Biochemist: The target is a RelE/StbE family mRNA interferase toxin from a type II toxin-antitoxin system of Cysteiniphilum, and the binder is a 64-residue minibinder.

The target sequence is: MRYIIELTPSVQKQIKVLPKQVVLKLRTWVMQVESLGMRRVMQIKGYHDEPLQGNRKGQRSIRLNKAYRAFYRKLPNGEVEVIEVFEINKHKY

The starting binder is: SKEDEEEIQIVLDIFKEQAGDLYPEFLEVAKQYMKENGIPGSADGYIKDLIKAFIKFIKIKAAQ

This is the structural model for those sequences.
């Protein structure tokens, strides 16, 4: 199964102002998904990949560091799995 | 440069965190590989050179 990671315009704008270690972690995750596939990368414990609930059902999050999470979802597509990263948030707690 | 070395260390730390207890085993495999292929220097230095190439690659992909 081939995966393509798409970053929304909002996320692309955030990348310009996020800490370097957060951006490098996200780009490493993108590379890993596109090369190893989502099933394999979801097994990497350090990412803490988890499904969201409630009104976010169908979305998933990963942890980029202690402070930041990225949020993604699968987009409908015929030939390849398109994964959209649409939100990066700082964890306040 | 100092900025390049900072980025190399960040990515190295990501890989070490993900590998956990497997990283020392990987390092020994890397040492053996270098010995078998006549690659000079330390395994740590060799791995950092590969990480530098990885960082270049992800930046190229990001620009596409």
């Amino acid at each position: 199964m081939r995966y393509i990671i798409e970053l929304t315009p909002s996320v692309q704008k955030q990348i310009k102002v996020l800490p370097k270690q957060v951006v490098l972690k996200l780009r490493t995750w993108v590379m890993q998904v596109e090369s190893l596939g989502m099933r394999r990368v979801m097994q990497i414990k350090g990412y803490h990949d988890e499904p969201l609930q409630g009104n976010r059902k169908g979305q998933r999050s990963i942890r980029l560091n202690k402070a930041y999470r990225a949020f993604y979802r699968k987009l409908p597509n015929g030939e390849v799995e398109v994964i959209e990263v649409f939100e990066i948030n700082k964890h306040k707690y | 440069s100092k900025e390049d070395e900072e980025e190399i260390q960040i990515v190295l730390d990501i890989f070490k965190e993900q590998a956990g207890d497997l990283y020392p085993e990987f390092l020994e495999v890397a040492k053996q590989y270098m010995k078998e292929n006549g690659i000079p220097g330390s395994a740590d230095g060799y791995i950092k050179d590969l990480i530098k190439a990885f960082i270049k690659f992800i930046k190229i992909k990001a620009a596409q």

What does the site look like?

Structural biologist: It is largely helical, with the target's Leu24, Thr28 and Met31 flanked by its basic Lys20, Lys25 and Arg27. The binder's first helix runs from target Lys20 across to Gln32 and Tyr47, while its third helix covers target Met31. Every structure and binding change here is a computational prediction, not an observation.

Biochemist: Each candidate is built on the best design so far, the incumbent. True or false: with the swaps E7L and F54Y, the binder is predicted to bind less well than at the start.

Structural biologist: True, far less well. In the incumbent, binder Glu7 on the first helix lies against target Lys20 and Leu24, and binder Phe54 on the third meets target Thr28 and Met31. The candidate cannot be placed reliably, and this pairing does not separate the two swaps.

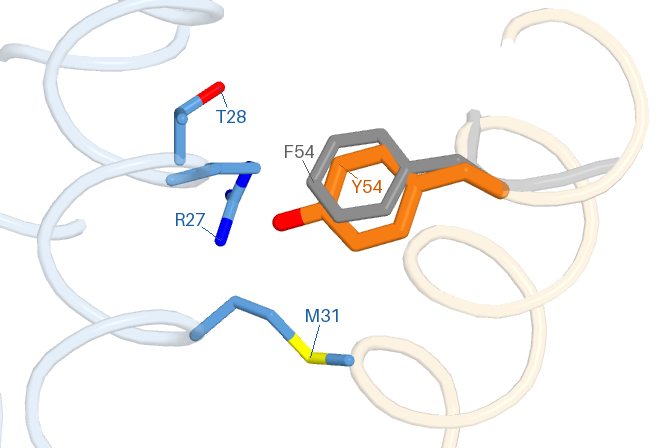
F54Y overlaid on the earlier pose, with the old side chain gray, the new one orange, and target Arg27, Thr28 and Met31 blue. Here and below, any dashes link polar atoms that lie close in one sampled model; a bond that most other predictions lack is treated as absent in the text.

Biochemist: After E7L alone, is the binder expected to bind more or less avidly?

Structural biologist: Much less avidly, it seems, again without a dependable binding mode. Leucine offers hydrocarbon to target Leu24 but removes the negative charge beside target Lys20, which may be the costly part.

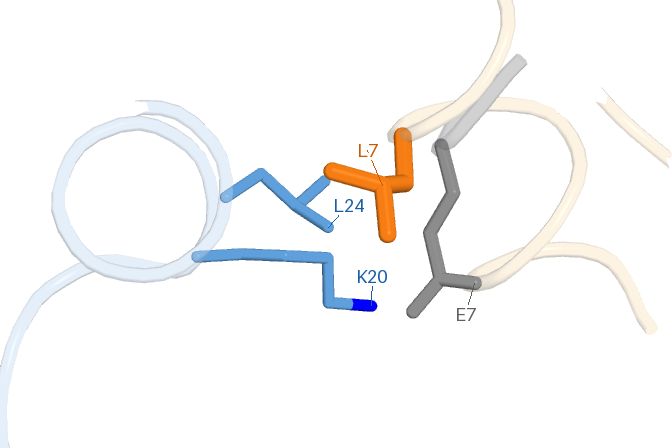
E7L overlaid on the earlier pose, beside target Lys20 and Leu24.

Biochemist: Is the candidate with E7A and F15Y an improvement over the incumbent?

Structural biologist: No, it is a predicted step backward. Binder Ala7 loses target Lys20 and only grazes Leu24, while binder Tyr15, further along the first helix, rests on target Thr28, which phenylalanine merely brushed. Binder Phe57 leaves target Met31, and binder Ile58 replaces Ala62 against target Arg27. The missing acid is a plausible cause, but neither swap is isolated.

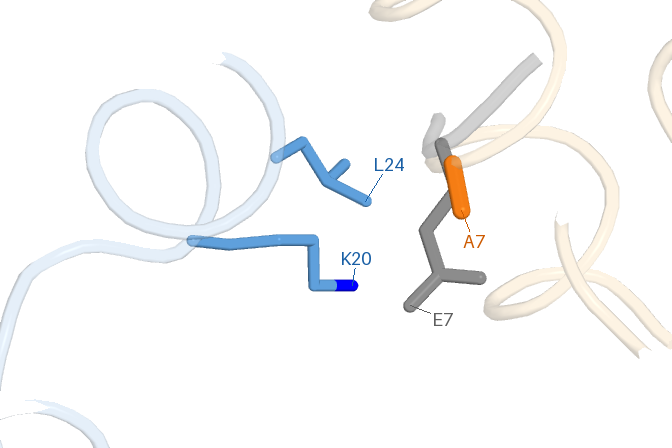
E7A with target Lys20 and Leu24.

Biochemist: Does E7D leave the predicted affinity intact?

Structural biologist: Yes, it is about the same, so the incumbent stays. Binder Asp7 still touches target Leu24 and forms a salt bridge with Lys20. Set beside leucine and alanine, that suggests charge matters more here than side-chain length.

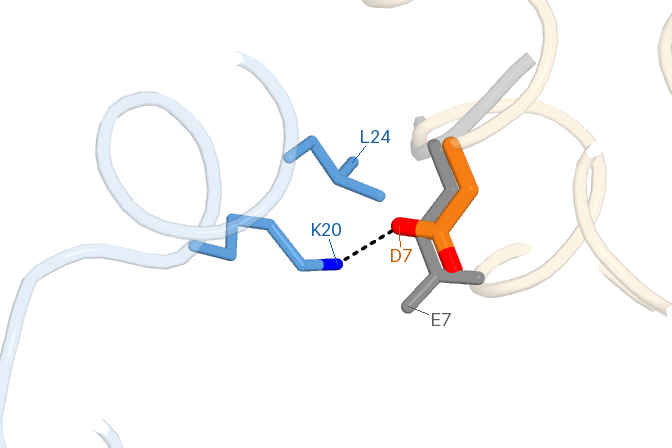
E7D with target Lys20 and Leu24.

Biochemist: True or false: with Q18A and F57L, modelled binding falls below the incumbent's.

Structural biologist: True, far below, and no trustworthy complex emerges. Binder Gln18, on the first helix, hydrogen-bonds to target Gln32 and Tyr47 and nestles against Ile44 and Tyr47, while binder Phe57 covers target Met31. Alanine cannot make those bonds and leucine lacks the broad ring, so either could contribute.

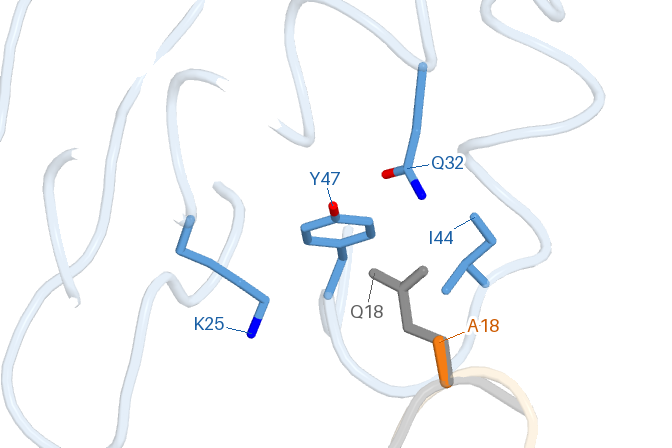
Q18A overlaid on the earlier pose, among target Lys25, Gln32, Ile44 and Tyr47.

Biochemist: After F26Y and D49S, is computed binding more or less avid?

Structural biologist: More avid, it seems, and this becomes the incumbent. Neither binder position, 26 on the second helix or 49 on the third, touches the target consistently before or after. Elsewhere, binder Phe15, Ile58 and Lys61 gain contact with target Thr28, Arg27 and Met31, respectively. The effect may be indirect, through how the helices sit together, and neither swap can take sole credit.

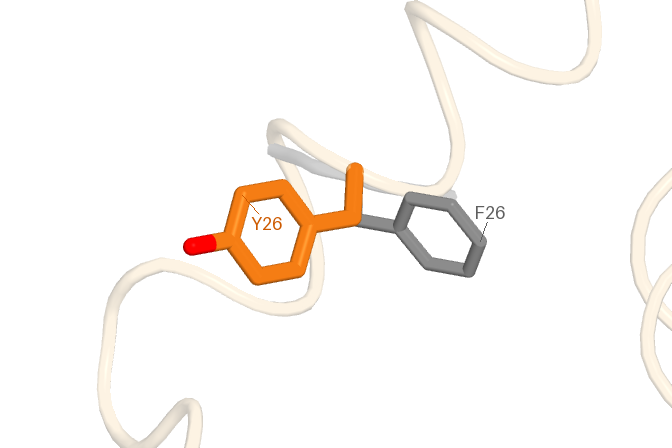
F26Y, with no target residue near enough to be drawn.

Biochemist: Does adding F15H and L22A improve on this new incumbent?

Structural biologist: No, predicted binding takes a step backward. Binder Phe15 leans on target Thr28, whereas the smaller, more polar histidine finds no lasting partner, and binder Lys61 loses target Met31. Binder position 22, on the second helix, has no regular target contact as either leucine or alanine.

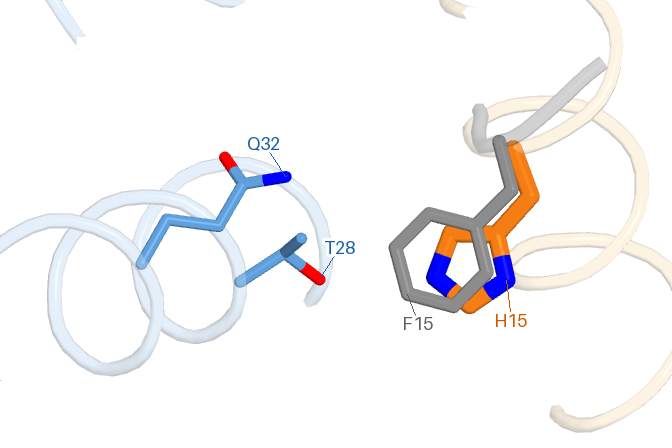
F15H with target Thr28 and Gln32.

Biochemist: Do I14Y and Q18L together leave the computed affinity intact?

Structural biologist: No, it drops steeply, and the binder's placement becomes uncertain. Binder Ile14, on the first helix, sits against target Lys25, where tyrosine may be too bulky. Leucine at binder position 18 cannot hydrogen-bond to target Gln32 and Tyr47. Either could explain the loss.

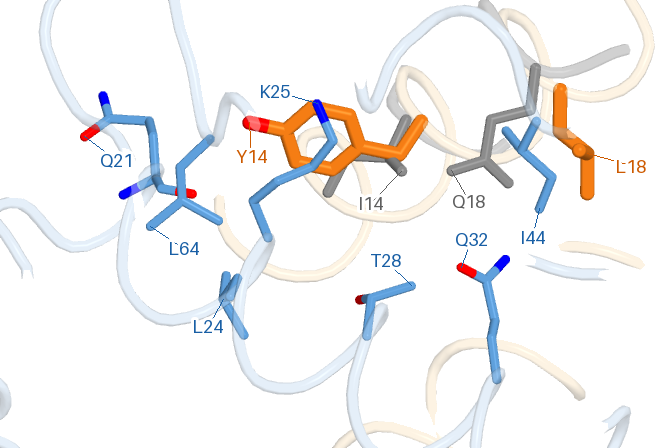
Q18L and I14Y overlaid on the earlier pose, with target residues including Leu24, Lys25, Gln32 and Ile44.

Biochemist: True or false: with F15H alone, the binder is no longer expected to bind as well as the incumbent.

Structural biologist: True, by a wide margin. The contact with target Thr28 disappears again, and now the swap is isolated. A large nonpolar ring probably suits the threonine's methyl group better than histidine does, and it may also support the binder's own fold.

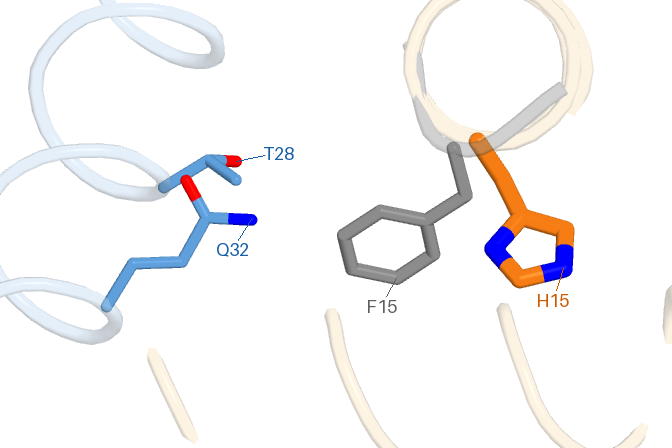
F15H beside target Thr28 and Gln32.

Biochemist: After L22A alone, is the binder predicted to bind more or less avidly?

Structural biologist: Far more avidly, it seems, so L22A joins F26Y and D49S in the incumbent. Binder Ala22 has no persistent target contact, just as leucine had none, but the pose shifts. Binder Glu7 and Asp44 gain salt bridges to target Lys20 and Arg27, respectively, and binder Gln18 settles against target Tyr47. In exchange, target Lys20 loses its salt bridge with binder Glu6 and its contact with binder Ile10, and binder Phe54 leaves target Thr28. Perhaps the smaller side chain lets the helices rearrange into a better fit.

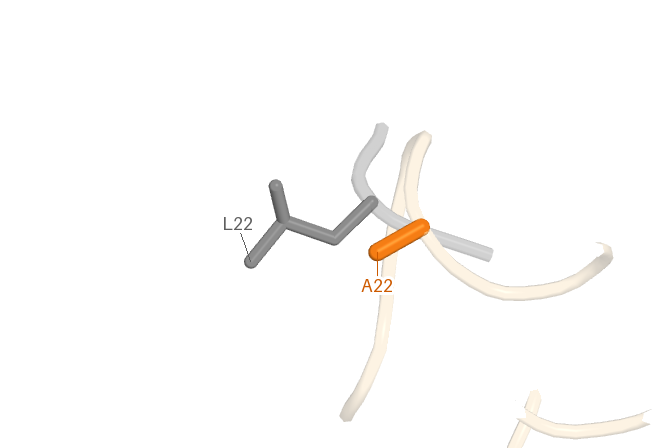
L22A, with no target residue near enough to be drawn.

Biochemist: Is the candidate with V29F and S49D an improvement on that?

Structural biologist: No, predicted binding is on par, and neither swap is kept. Both binder positions, on the second and third helices, remain without stable target contacts. Binder Lys59 gains a hydrogen bond to target Ser35, while binder Lys52 and Ile58 lose target Met31 and Arg40, respectively, so the changes may cancel.

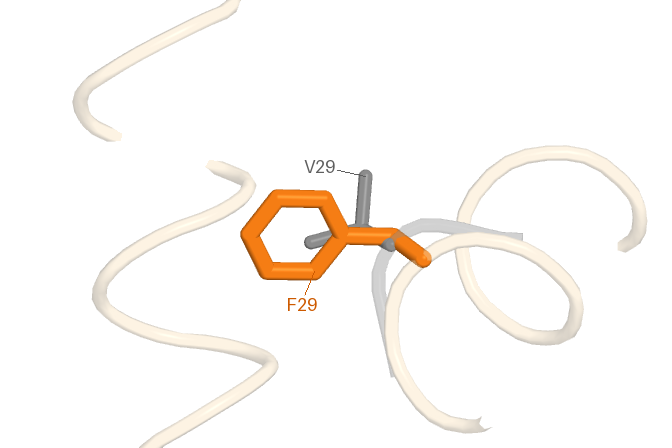
V29F, with no target residue near enough to be drawn.

Biochemist: Does V11Y leave the modelled affinity intact?

Structural biologist: No, it falls sharply, with no convincing docked arrangement. Binder Val11, on the first helix, fits against target Leu24 in a compact hydrophobic pairing. There is probably too little room for a tyrosine ring and its hydroxyl.

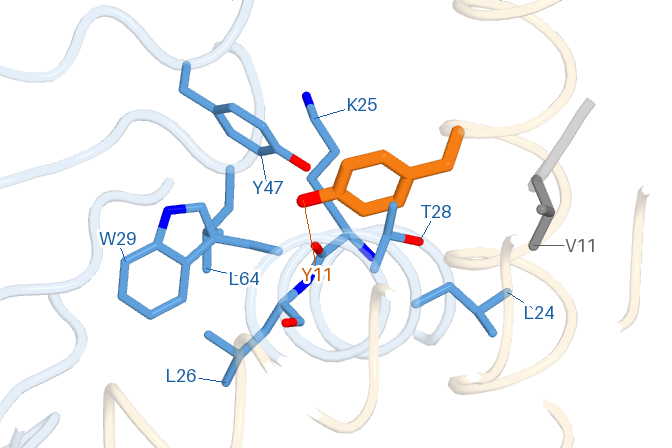
V11Y overlaid on the earlier pose, with target residues including Leu24, Lys25, Thr28 and Trp29.

Biochemist: True or false: with Q18A alone, predicted binding no longer matches the incumbent's.

Structural biologist: True, it is far weaker, and the binder has no well-defined position. Alanine removes the amide that bonds to target Gln32 and Tyr47, along with the reach to touch Ile44 and Tyr47. That suggests binder Gln18 anchors this end of the helix.

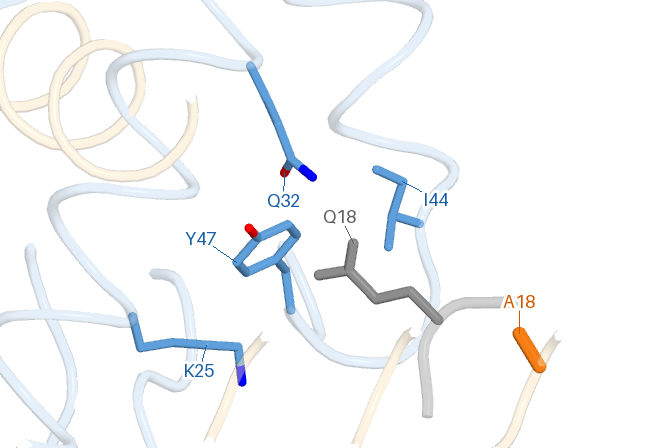
Q18A overlaid on the earlier pose, near target Lys25, Gln32, Ile44 and Tyr47.

Biochemist: After D44W, should we expect more or less avid binding?

Structural biologist: Apparently neither; the prediction looks unchanged, and the incumbent keeps Asp44. On the binder's third helix, tryptophan trades the salt bridge with target Arg27 for packing against the same residue, and binder Ile51 picks up target Thr28. Arginine pairs well with both acids and aromatic rings, which may explain the even trade.

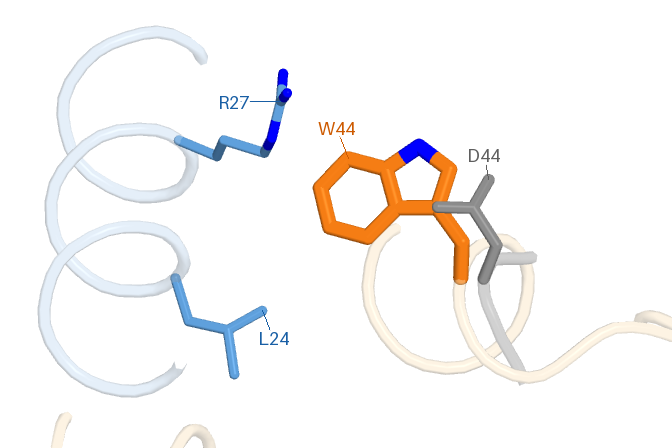
D44W with target Leu24 and Arg27.

Biochemist: Is the E17R candidate an improvement over the incumbent?

Structural biologist: No, it is predicted to be a long step backward, without a reliable placement. Binder Glu17, on the first helix, forms a salt bridge with target Lys25 in the starting design but only skims Lys25 and Gly46 in the incumbent. Such light contact hardly explains the loss, though charge acts at a distance and arginine may repel that lysine.

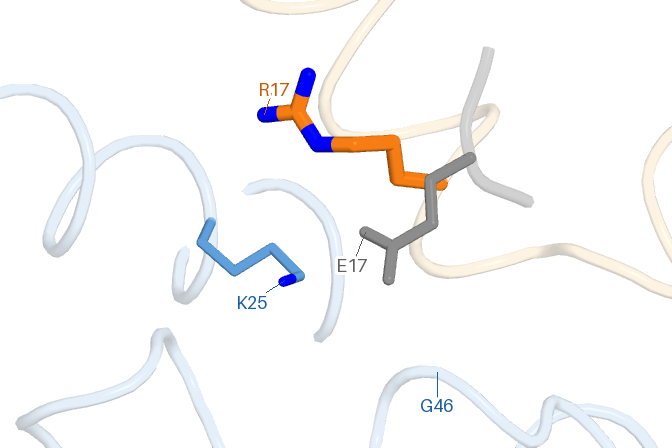
E17R with target Lys25 and Gly46.

Biochemist: Do I51L and I58V leave the predicted affinity intact?

Structural biologist: No, it drops a great deal, and the complex becomes ill-defined. On the incumbent's third helix, Ile51 meets target Met31, while binder Ile58 meets target Leu36 and Arg40. Both swaps stay hydrophobic, one moving a branch and the other removing a carbon, so exact shape seems to matter at one or both positions.

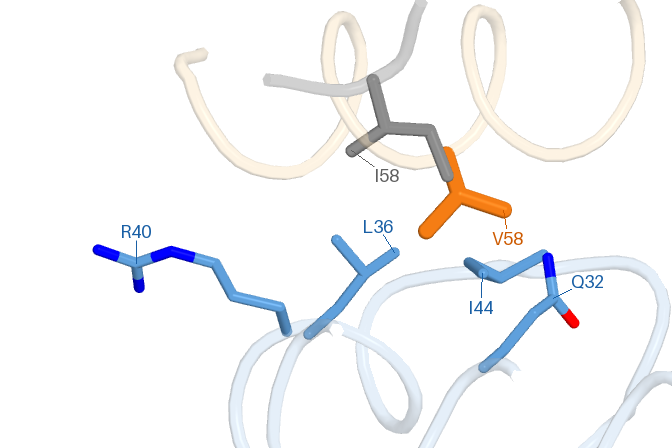
I58V with target Gln32, Leu36, Arg40 and Ile44.

Biochemist: True or false: with I10L and Q18A, computed binding falls short of the incumbent's.

Structural biologist: True, far short, with no credible binding mode. Binder Ile10, on the first helix, normally touches target Gln21 and Leu24. Since Q18A removes the bonds to target Gln32 and Tyr47 and is very costly alone, this says little about I10L.

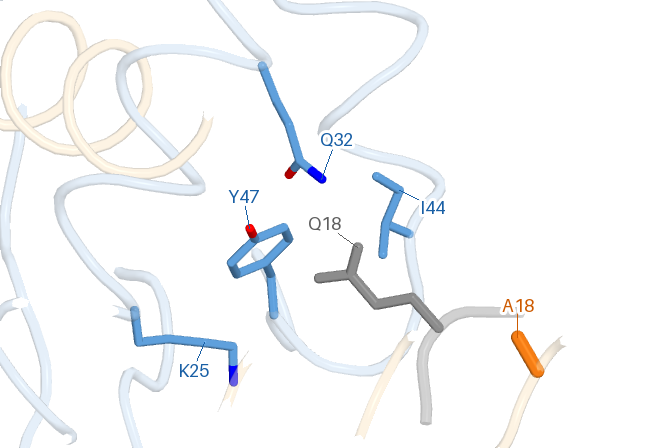
Q18A overlaid on the earlier pose, with target Lys25, Gln32, Ile44 and Tyr47.

Biochemist: After Q18L alone, is modelled binding more or less avid?

Structural biologist: Much less avid, it seems. Binder Leu18 rests against target Gly46 and Tyr47, and binder Ile14 gains target Leu24, but the hydrogen bonds to target Gln32 and Tyr47 and the contact with Ile44 are gone. Nonpolar bulk of similar size apparently cannot replace the amide.

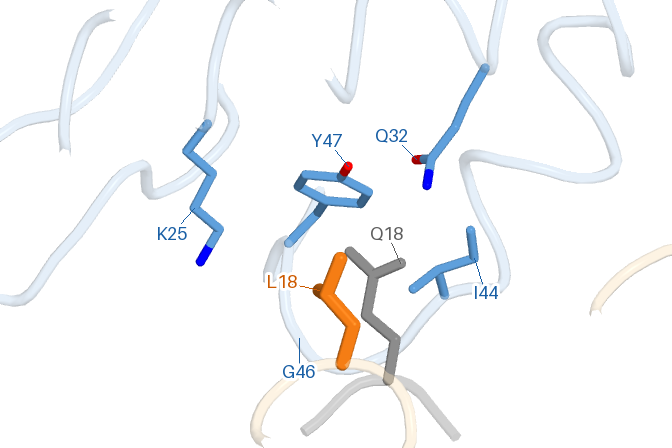
Q18L with target Lys25, Gln32, Ile44, Gly46 and Tyr47.

Biochemist: Which design comes out best overall?

Structural biologist: The one carrying L22A, F26Y and D49S. It is predicted to bind far better than the start, with a confidently modelled interface.

Its sequence is: SKEDEEEIQIVLDIFKEQAGDAYPEYLEVAKQYMKENGIPGSADGYIKSLIKAFIKFIKIKAAQ

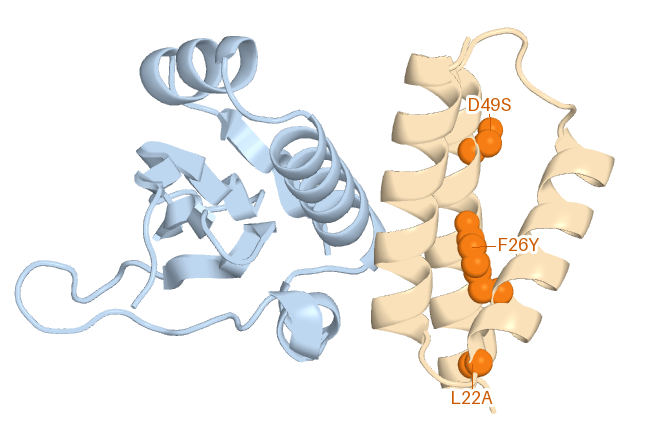
The final complex, with the target pale blue, the binder pale orange and the side chains that differ from the start as orange spheres.

Biochemist: So what does this target want from a binder?

Structural biologist: On the binder's first helix, the predictions favor glutamine at 18, hydrogen-bonding to target Gln32 and Tyr47, a compact valine at 11 against target Leu24, and phenylalanine at 15 against target Thr28. They also favor acids at binder positions 7 and 17, near target Lys20 and Lys25. Binder Ile10 and Ile14 complete that face, though neither is changed alone.

On the third helix, the favored design sets binder Ile47, Ile51, Ile55 and Ile58 along target Leu24, Met31 and Leu36, and either aspartate or tryptophan at binder position 44 serves against target Arg27.

The predictions argue against removing the binder's amide at 18 or acid at 7, and against tyrosine at 11, histidine at 15, arginine at 17, or I51L combined with I58V. The predicted gains come from positions without steady target contact, most clearly alanine at 22, which favors keeping the contact residues and adjusting the scaffold that presents them.